# Nanobody variants against an acylphosphatase

The target was acylphosphatase from Chloroflexus aurantiacus: MDLVRAHVFISGRVQGVSFRAYTRDRAREAQVKGWVRNLSDGRVEAVFEGTRPAVQKLISWCYSGPSQAQVERVEVHWEEPTGKEGIFTIVW

The starting nanobody, numbered sequentially along its chain, was: EVQLVESGGGLVQPGRSLTLSCAASGFTISNNVLGWYRQAPGKQRELVAAIIDEGAFDADSVKGRFTISRDNAKNSIYLQMNSLRPEDTALYYCAAWDMEENERYWGQGTQVTVSS

This is the structural model for those sequences.
């Protein structure tokens, strides 16, 4: 099993533009596990755990976001996969 | 010290194809994200495609018509543009995100004009 985990922080005009909902939908379509949430500092934080091509495709999308988003920065930290992430969810 | 140099733009008729190239120097493209933006007069810059190693994204506005690819040996990325339309007319920019330094770099742009 070729599982990878990315911990991602997204900056810009990224809250209030449905970023979390689009991320969840795209992650579920790609069978990527993990979660997404808004941070109090205005960023979006996510964890993606799945196959390398699926996680990389999702990270590539994060540079665009939904049509109303203006993504200024995507910070990616590769971590050891846990194998314990469930179906992709929005967390609070 | 990072340079991104686009080429391949020009005037083409609707329905035709064009391939854009972007050569990177001072920056290794593997394990980093590269992409293509476009900007038409009076509009905001739009990301049309991005790639990180094997994972590629293309925007809904160009879905199915544009394909981003990379060649690590040439430290370059490409944008294959098929079925070109007048609304694809724009200045196309190569962009790179250095994931380690968390910085974004821009090329100077190459003009694509789709007209009869």
């Amino acid at each position: 099993m070729d599982l990878v985990r990315a911990h991602v922080f997204i900056s810009g005009r990224v809250q209030g533009v449905s970023f979390r909902a689009y991320t969840r939908d795209r992650a579920r379509e790609a069978q990527v596990k993990g979660w997404v949430r808004n941070l109090s500092d205005g960023r979006v934080e996510a964890v993606f755990e799945g196959t390398r091509p699926a996680v990389q495709k999702l990270i590539s999308w994060c540079y665009s976001g939904p049509s109303q988003a203006q993504v200024e920065r995507v910070e990616v930290h590769w971590e050891e996969p846990t194998g314990k992430e469930g179906i992709f969810t929005i967390v609070w | 010290e990072v340079q991104l140099v686009e080429s391949g733009g020009g005037l083409v008729q609707p329905g035709r194809s064009l391939t854009l190239s972007c050569a990177a120097s001072g920056f290794t493209i593997s394990n980093n994200v590269l992409g293509w933006y476009r900007q038409a007069p009076g509009k905001q810059r739009e990301l049309v495609a991005a790639i990180i190693d094997e994972g590629a994204f293309d925007a809904d506005s160009v879905k199915g018509r544009f394909t981003i690819s990379r060649d690590n040996a040439k430290n370059s990325i490409y944008l294959q543009m098929n079925s070109l339309r007048p609304e694809d007319t724009a200045l196309y920019y190569c962009a790179a995100w250095d994931m380690e330094e968390n910085e974004r770099y821009w090329g100077q742009g190459t003009q694509v004009t789709v007209s009869s």

All structures and outcomes were computed rather than measured, with each effect drawn from a comparison of predicted interfaces.

Round 1. Ile51Leu/Gly55Ala/Arg104Tyr was computed to be strongly unfavorable against the starting design, which served as the reference. In the binder's CDR2, Gly55 had made backbone hydrogen bonds to target Gln56 and Ser60, and Ile51 had grazed Ser60. Arg104 in CDR3 had lightly touched target Val71 and Glu72. The variant could not be placed reliably, and the loss could not be assigned to any one replacement.

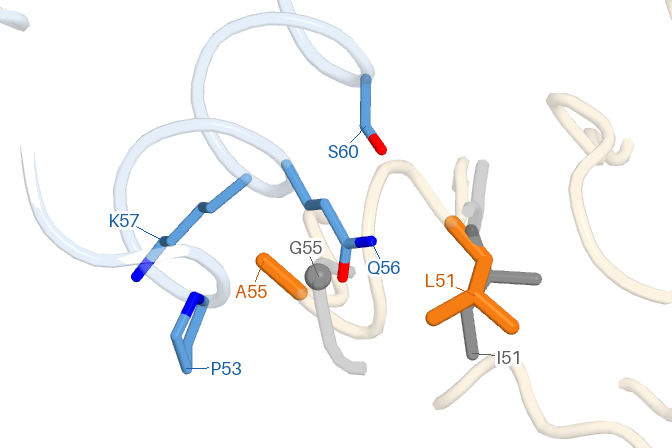
Gly55Ala and Ile51Leu on the reference pose, with old side chains gray, new ones orange, and target Pro53, Gln56, Lys57 and Ser60 blue. These views use one predicted model apiece and draw its polar contacts as dashes; some don't hold up in repeat predictions, and the text doesn't count them.

Round 2. Gly55Ala alone was also computed to be strongly unfavorable. No dependable complex was predicted, so an added methyl group was enough to upset the design. Glycine probably let the CDR2 backbone approach the target helix at Gln56 and Ser60, or adopt a turn that other residues disfavor.

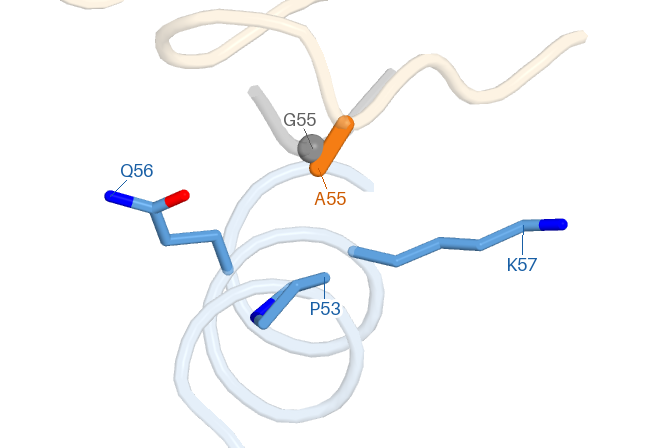
Gly55Ala beside target Pro53, Gln56 and Lys57.

Round 3. Ala56Asp in CDR2 was computed to be about neutral, and the reference stayed. Alanine had only brushed target Lys57, whereas aspartate hydrogen-bonded to it through its own backbone. Meanwhile binder Ile52 lost its backbone hydrogen bond to target Ser60, so gain and loss may have cancelled.

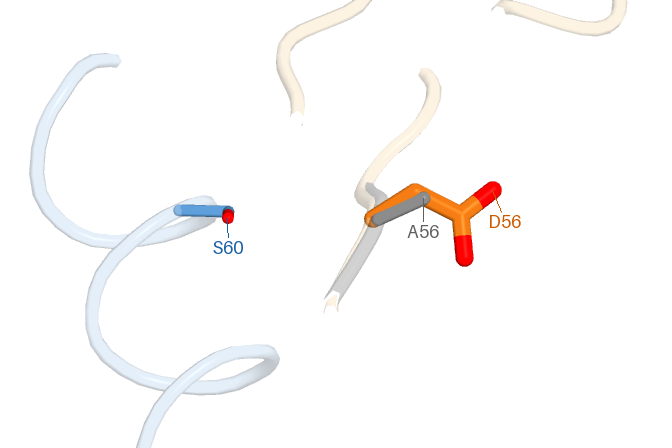
Ala56Asp with target Ser60.

Round 4. For Gly55Tyr, the computed effect was very unfavorable. The glycine's backbone bonds to target Gln56 and Ser60 gave way to an uncertain pose. An aromatic ring presumably had no room so close to the helix.

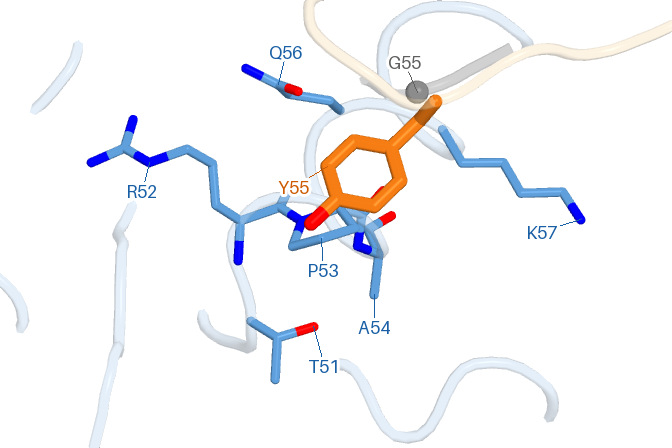
Gly55Tyr on the reference pose, with target Thr51, Arg52, Pro53, Ala54, Gln56 and Lys57.

Round 5. Gly55Gln was computed to be unfavorable by a wide margin. Glutamine is flexible and can form hydrogen bonds of its own, yet the binder found no clear placement. This suggested that the difficulty lay in having any side chain here, whatever its polarity.

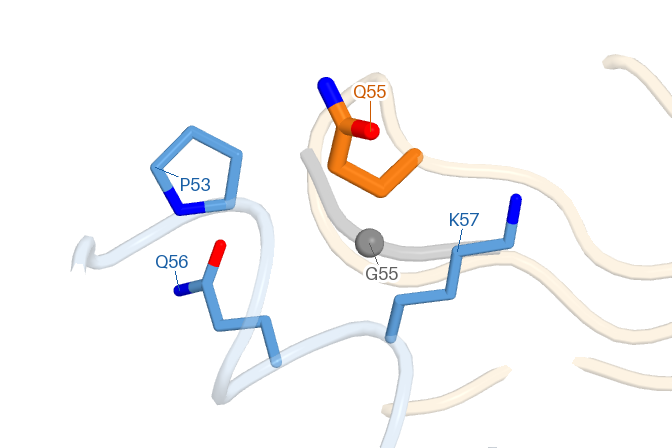
Gly55Gln near target Pro53, Gln56 and Lys57.

Round 6. Ile52Thr in CDR2 was computed to be highly unfavorable. Isoleucine had rested against target Gln56 while its backbone bonded to Ser60. The variant's contacts were unresolved, but the smaller threonine plausibly offered too little surface to pack against the helix.

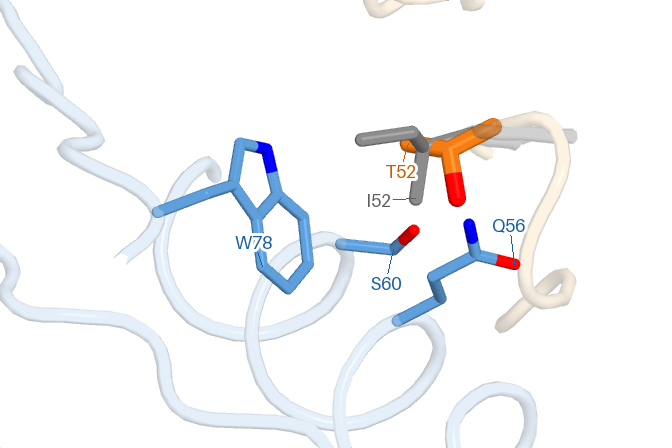
Ile52Thr on the reference pose, with target Gln56, Ser60 and Trp78.

Round 7. Arg104His in CDR3 was computed to be unfavorable, though less severely than the earlier losses. Arginine had made only glancing contact with target Val71 and Glu72, and the histidine variant had no trustworthy pose. Such light contacts did not explain the result.

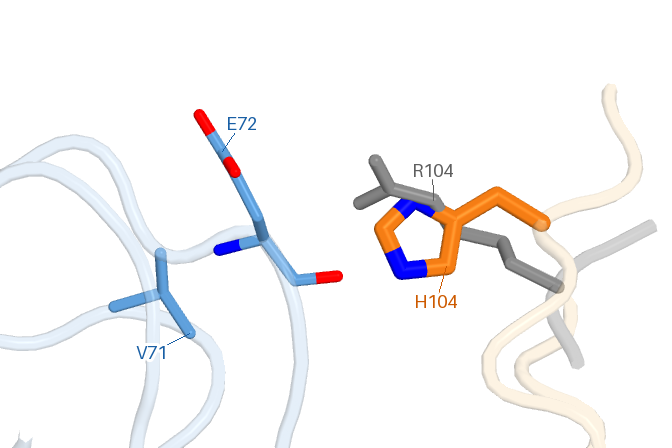
Arg104His with target Val71 and Glu72.

Round 8. Met99Ile in CDR3 was computed to be favorable, and this variant became the reference. Both side chains packed against Val76 on a target strand, and binder Asn102 gained a hydrogen bond to target Arg73. The branched, less flexible isoleucine may have steadied the loop while preserving the hydrophobic contact.

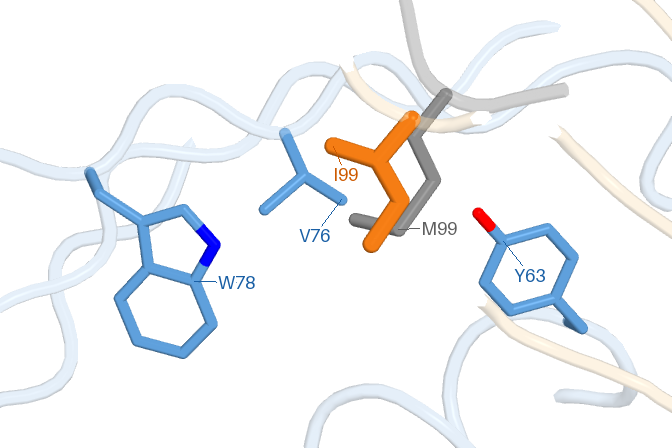
Met99Ile among target Tyr63, Val76 and Trp78.

Round 9. Ala56Leu, made on the reference carrying Ile99, was computed to be strongly unfavorable. Alanine had just reached target Lys57, and with leucine the complex became uncertain. Since the similarly branched aspartate had been tolerated, leucine's greater bulk or its hydrophobicity may have been the obstacle.

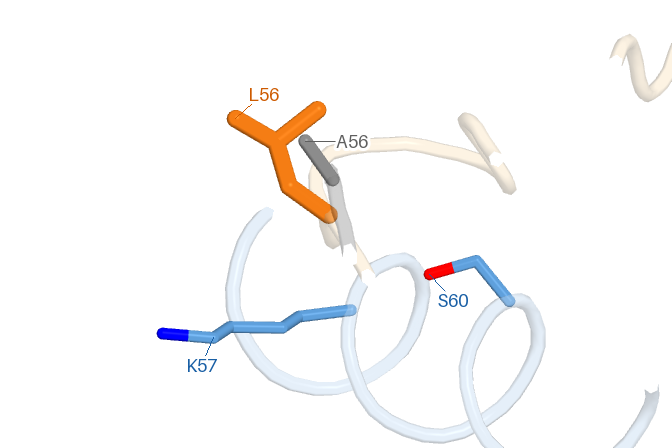
Ala56Leu on the reference pose, with target Lys57 and Ser60.

Round 10. A large unfavorable effect was computed for Val33Leu in CDR1. Valine had sat against target Tyr63, while the leucine variant could not be positioned with confidence. Both are hydrophobic, so the result pointed to a snug site with little room for a longer side chain.

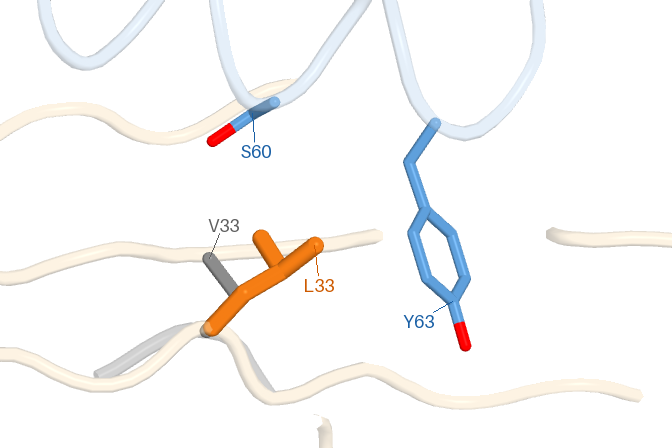
Val33Leu beside target Ser60 and Tyr63.

Round 11. Ile52Tyr was computed to be strongly favorable and joined Ile99 in the reference. Isoleucine had packed against target Gln56 alone, whereas tyrosine also reached Ile59 and Trp78 and hydrogen-bonded to Trp78. Binder Glu54 gained packing against target Pro53. Two hydrogen bonds disappeared, from the binder's Gly55 backbone to target Ser60 and from binder Asn102 to target Arg73. A ring spanning the target's helix and strand apparently outweighed those losses.

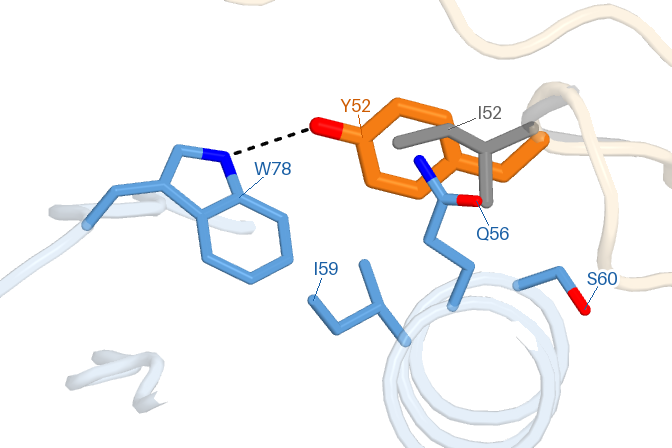
Ile52Tyr with target Gln56, Ile59, Ser60 and Trp78.

Round 12. Tyr52Thr was computed to be very unfavorable against the new reference. It removed the ring that had contacted target Gln56, Ile59 and Trp78, leaving no reliable pose. Threonine also carries a hydroxyl, but probably on too short a side chain to reach Trp78.

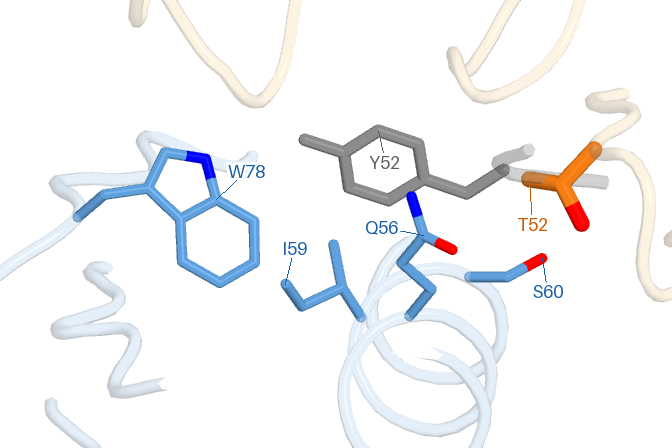
Tyr52Thr with target Gln56, Ile59, Ser60 and Trp78.

Round 13. With Gly55Asp, the computed outcome was heavily unfavorable. In this reference glycine only skimmed target Pro53, Gln56, Lys57 and Ser60, yet replacing it left the binder's placement unresolved. Any attraction between aspartate and Lys57 seemed unable to offset crowding or backbone strain.

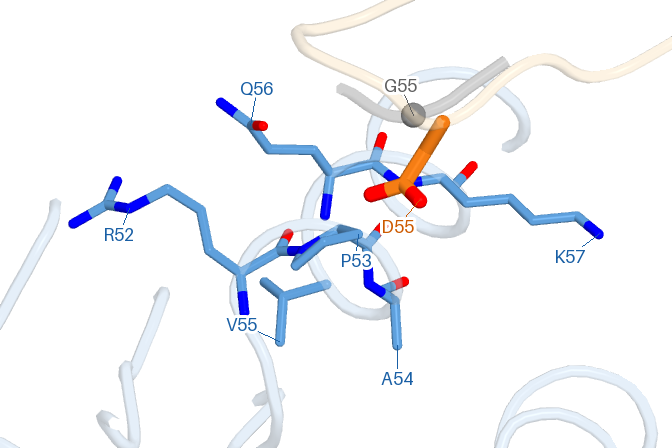
Gly55Asp on the reference pose, with target Arg52, Pro53, Ala54, Val55, Gln56 and Lys57.

Round 14. Tyr52Val was computed to be strongly unfavorable. No credible complex remained once tyrosine's packing and its hydrogen bond to target Trp78 were removed. Valine resembles threonine in size but is nonpolar, so their shared outcome suggested that reach mattered more than polarity.

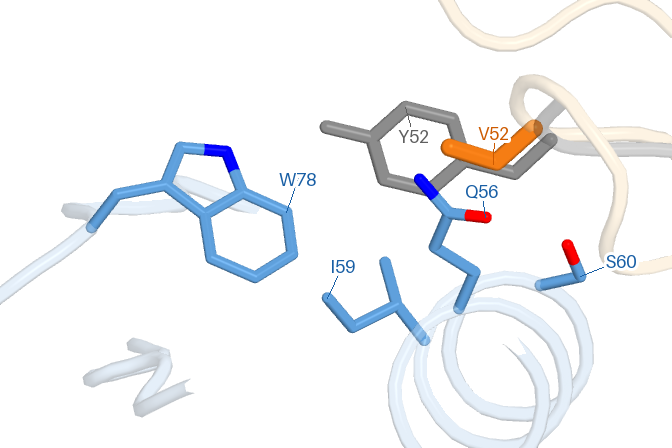
Tyr52Val near target Gln56, Ile59, Ser60 and Trp78.

Round 15. Tyr52Thr/Gly55Thr/Trp97Val was computed to be highly unfavorable. Besides altering two sensitive CDR2 positions, it removed the CDR3 ring that had leaned on target Tyr63, and the resulting pose was uncertain. Tyr52Thr had been very costly alone, so the other two replacements could not be judged separately.

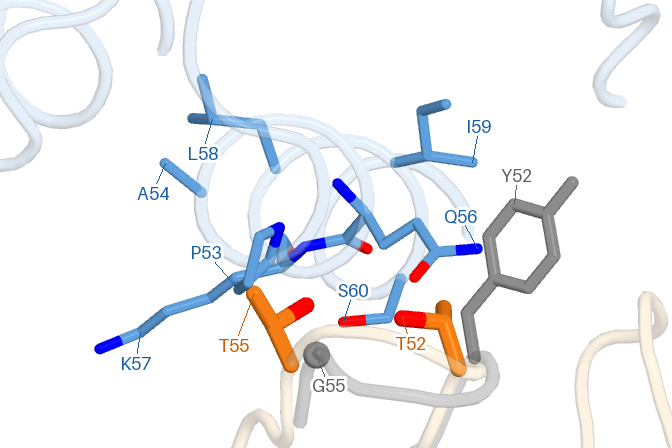
Tyr52Thr and Gly55Thr on the reference pose, with target residues including Pro53, Gln56, Lys57, Ile59 and Ser60.

Round 16. Ala56Val/Trp97Phe/Asn102Gln was computed to be favorable, and all three replacements entered the reference. Binder Val56 lightly touched target Lys57, where alanine had brushed both Lys57 and Ser60. In CDR3, Phe97 kept the aromatic packing against target Tyr63. Gln102 still lay against target Arg73 and added a hydrogen bond to the backbone of Val74. Glutamine's extra methylene may have brought its amide within reach of that strand, but no variant isolated the source of the gain.

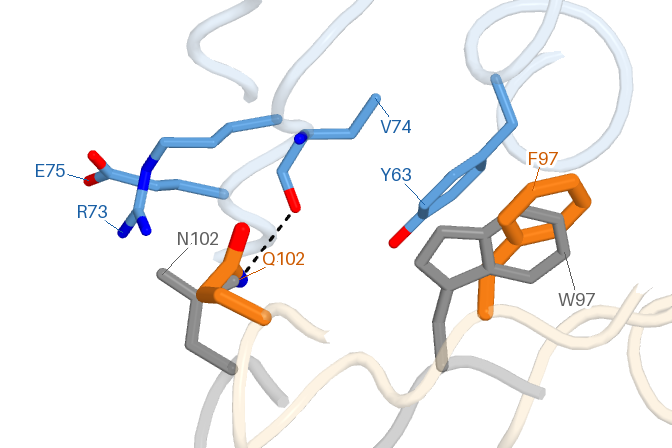
Asn102Gln and Trp97Phe with target Tyr63, Arg73, Val74 and Glu75.

Round 17. Asp53Thr/Val56Ile/Phe57Val, all in CDR2, was computed to be strongly unfavorable. Binder Asp53 and Val56 had made marginal contact with target Gln56 and Lys57, respectively, while Phe57 had packed against target Arg26, Lys57 and Trp61. The variant lacked a dependable pose. Losing the ring was a plausible cause, but so were added bulk at position 56 and the change at position 53.

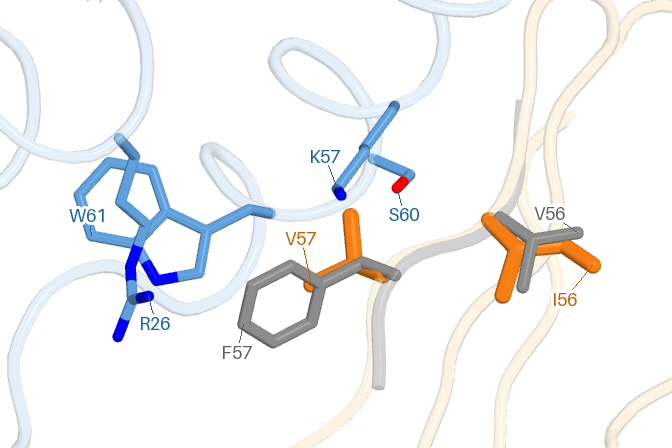
Phe57Val and Val56Ile on the reference pose, with target Arg26, Lys57, Ser60 and Trp61.

The best design overall came from round 16 and carried Ile52Tyr/Ala56Val/Trp97Phe/Met99Ile/Asn102Gln. It was computed to be far more favorable than the start, with a confidently predicted interface.

Its sequence was: EVQLVESGGGLVQPGRSLTLSCAASGFTISNNVLGWYRQAPGKQRELVAAIYDEGVFDADSVKGRFTISRDNAKNSIYLQMNSLRPEDTALYYCAAFDIEEQERYWGQGTQVTVSS

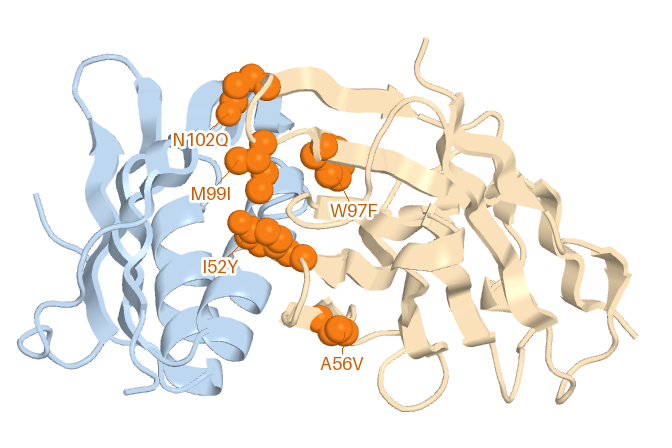
The final complex, with the target pale blue, the binder pale orange and side chains that differ from the start as orange spheres.

Along the target helix from Gln56 to Ser64, the predictions favored aromatic packing beside a close-fitting loop. The clearest preferences were for tyrosine at binder position 52, spanning target Gln56, Ile59 and Trp78, and for glycine at position 55. In the final model, binder Phe57 lay against target Arg26, Lys57 and Trp61, and binder Glu54 against target Arg52 and Pro53. Target Tyr63 was met by the binder's compact Val33 and aromatic Phe97. Framework residues Tyr37, Leu47 and Ala50 contacted target Ser64 or Ser60 but were never varied.

Along the target's strands, the predictions favored isoleucine over methionine at binder position 99, against target Val76. They also favored a design with long polar side chains that reached the target backbone: Gln102 bonded to Val74, and Arg104 to Tyr63 and Val71. Binder Val56, Phe97 and Gln102 were supported only as a group.

The replacements to avoid, by these predictions, were any side chain at binder position 55, short side chains at 52, leucine at 33 or 56, and histidine at 104.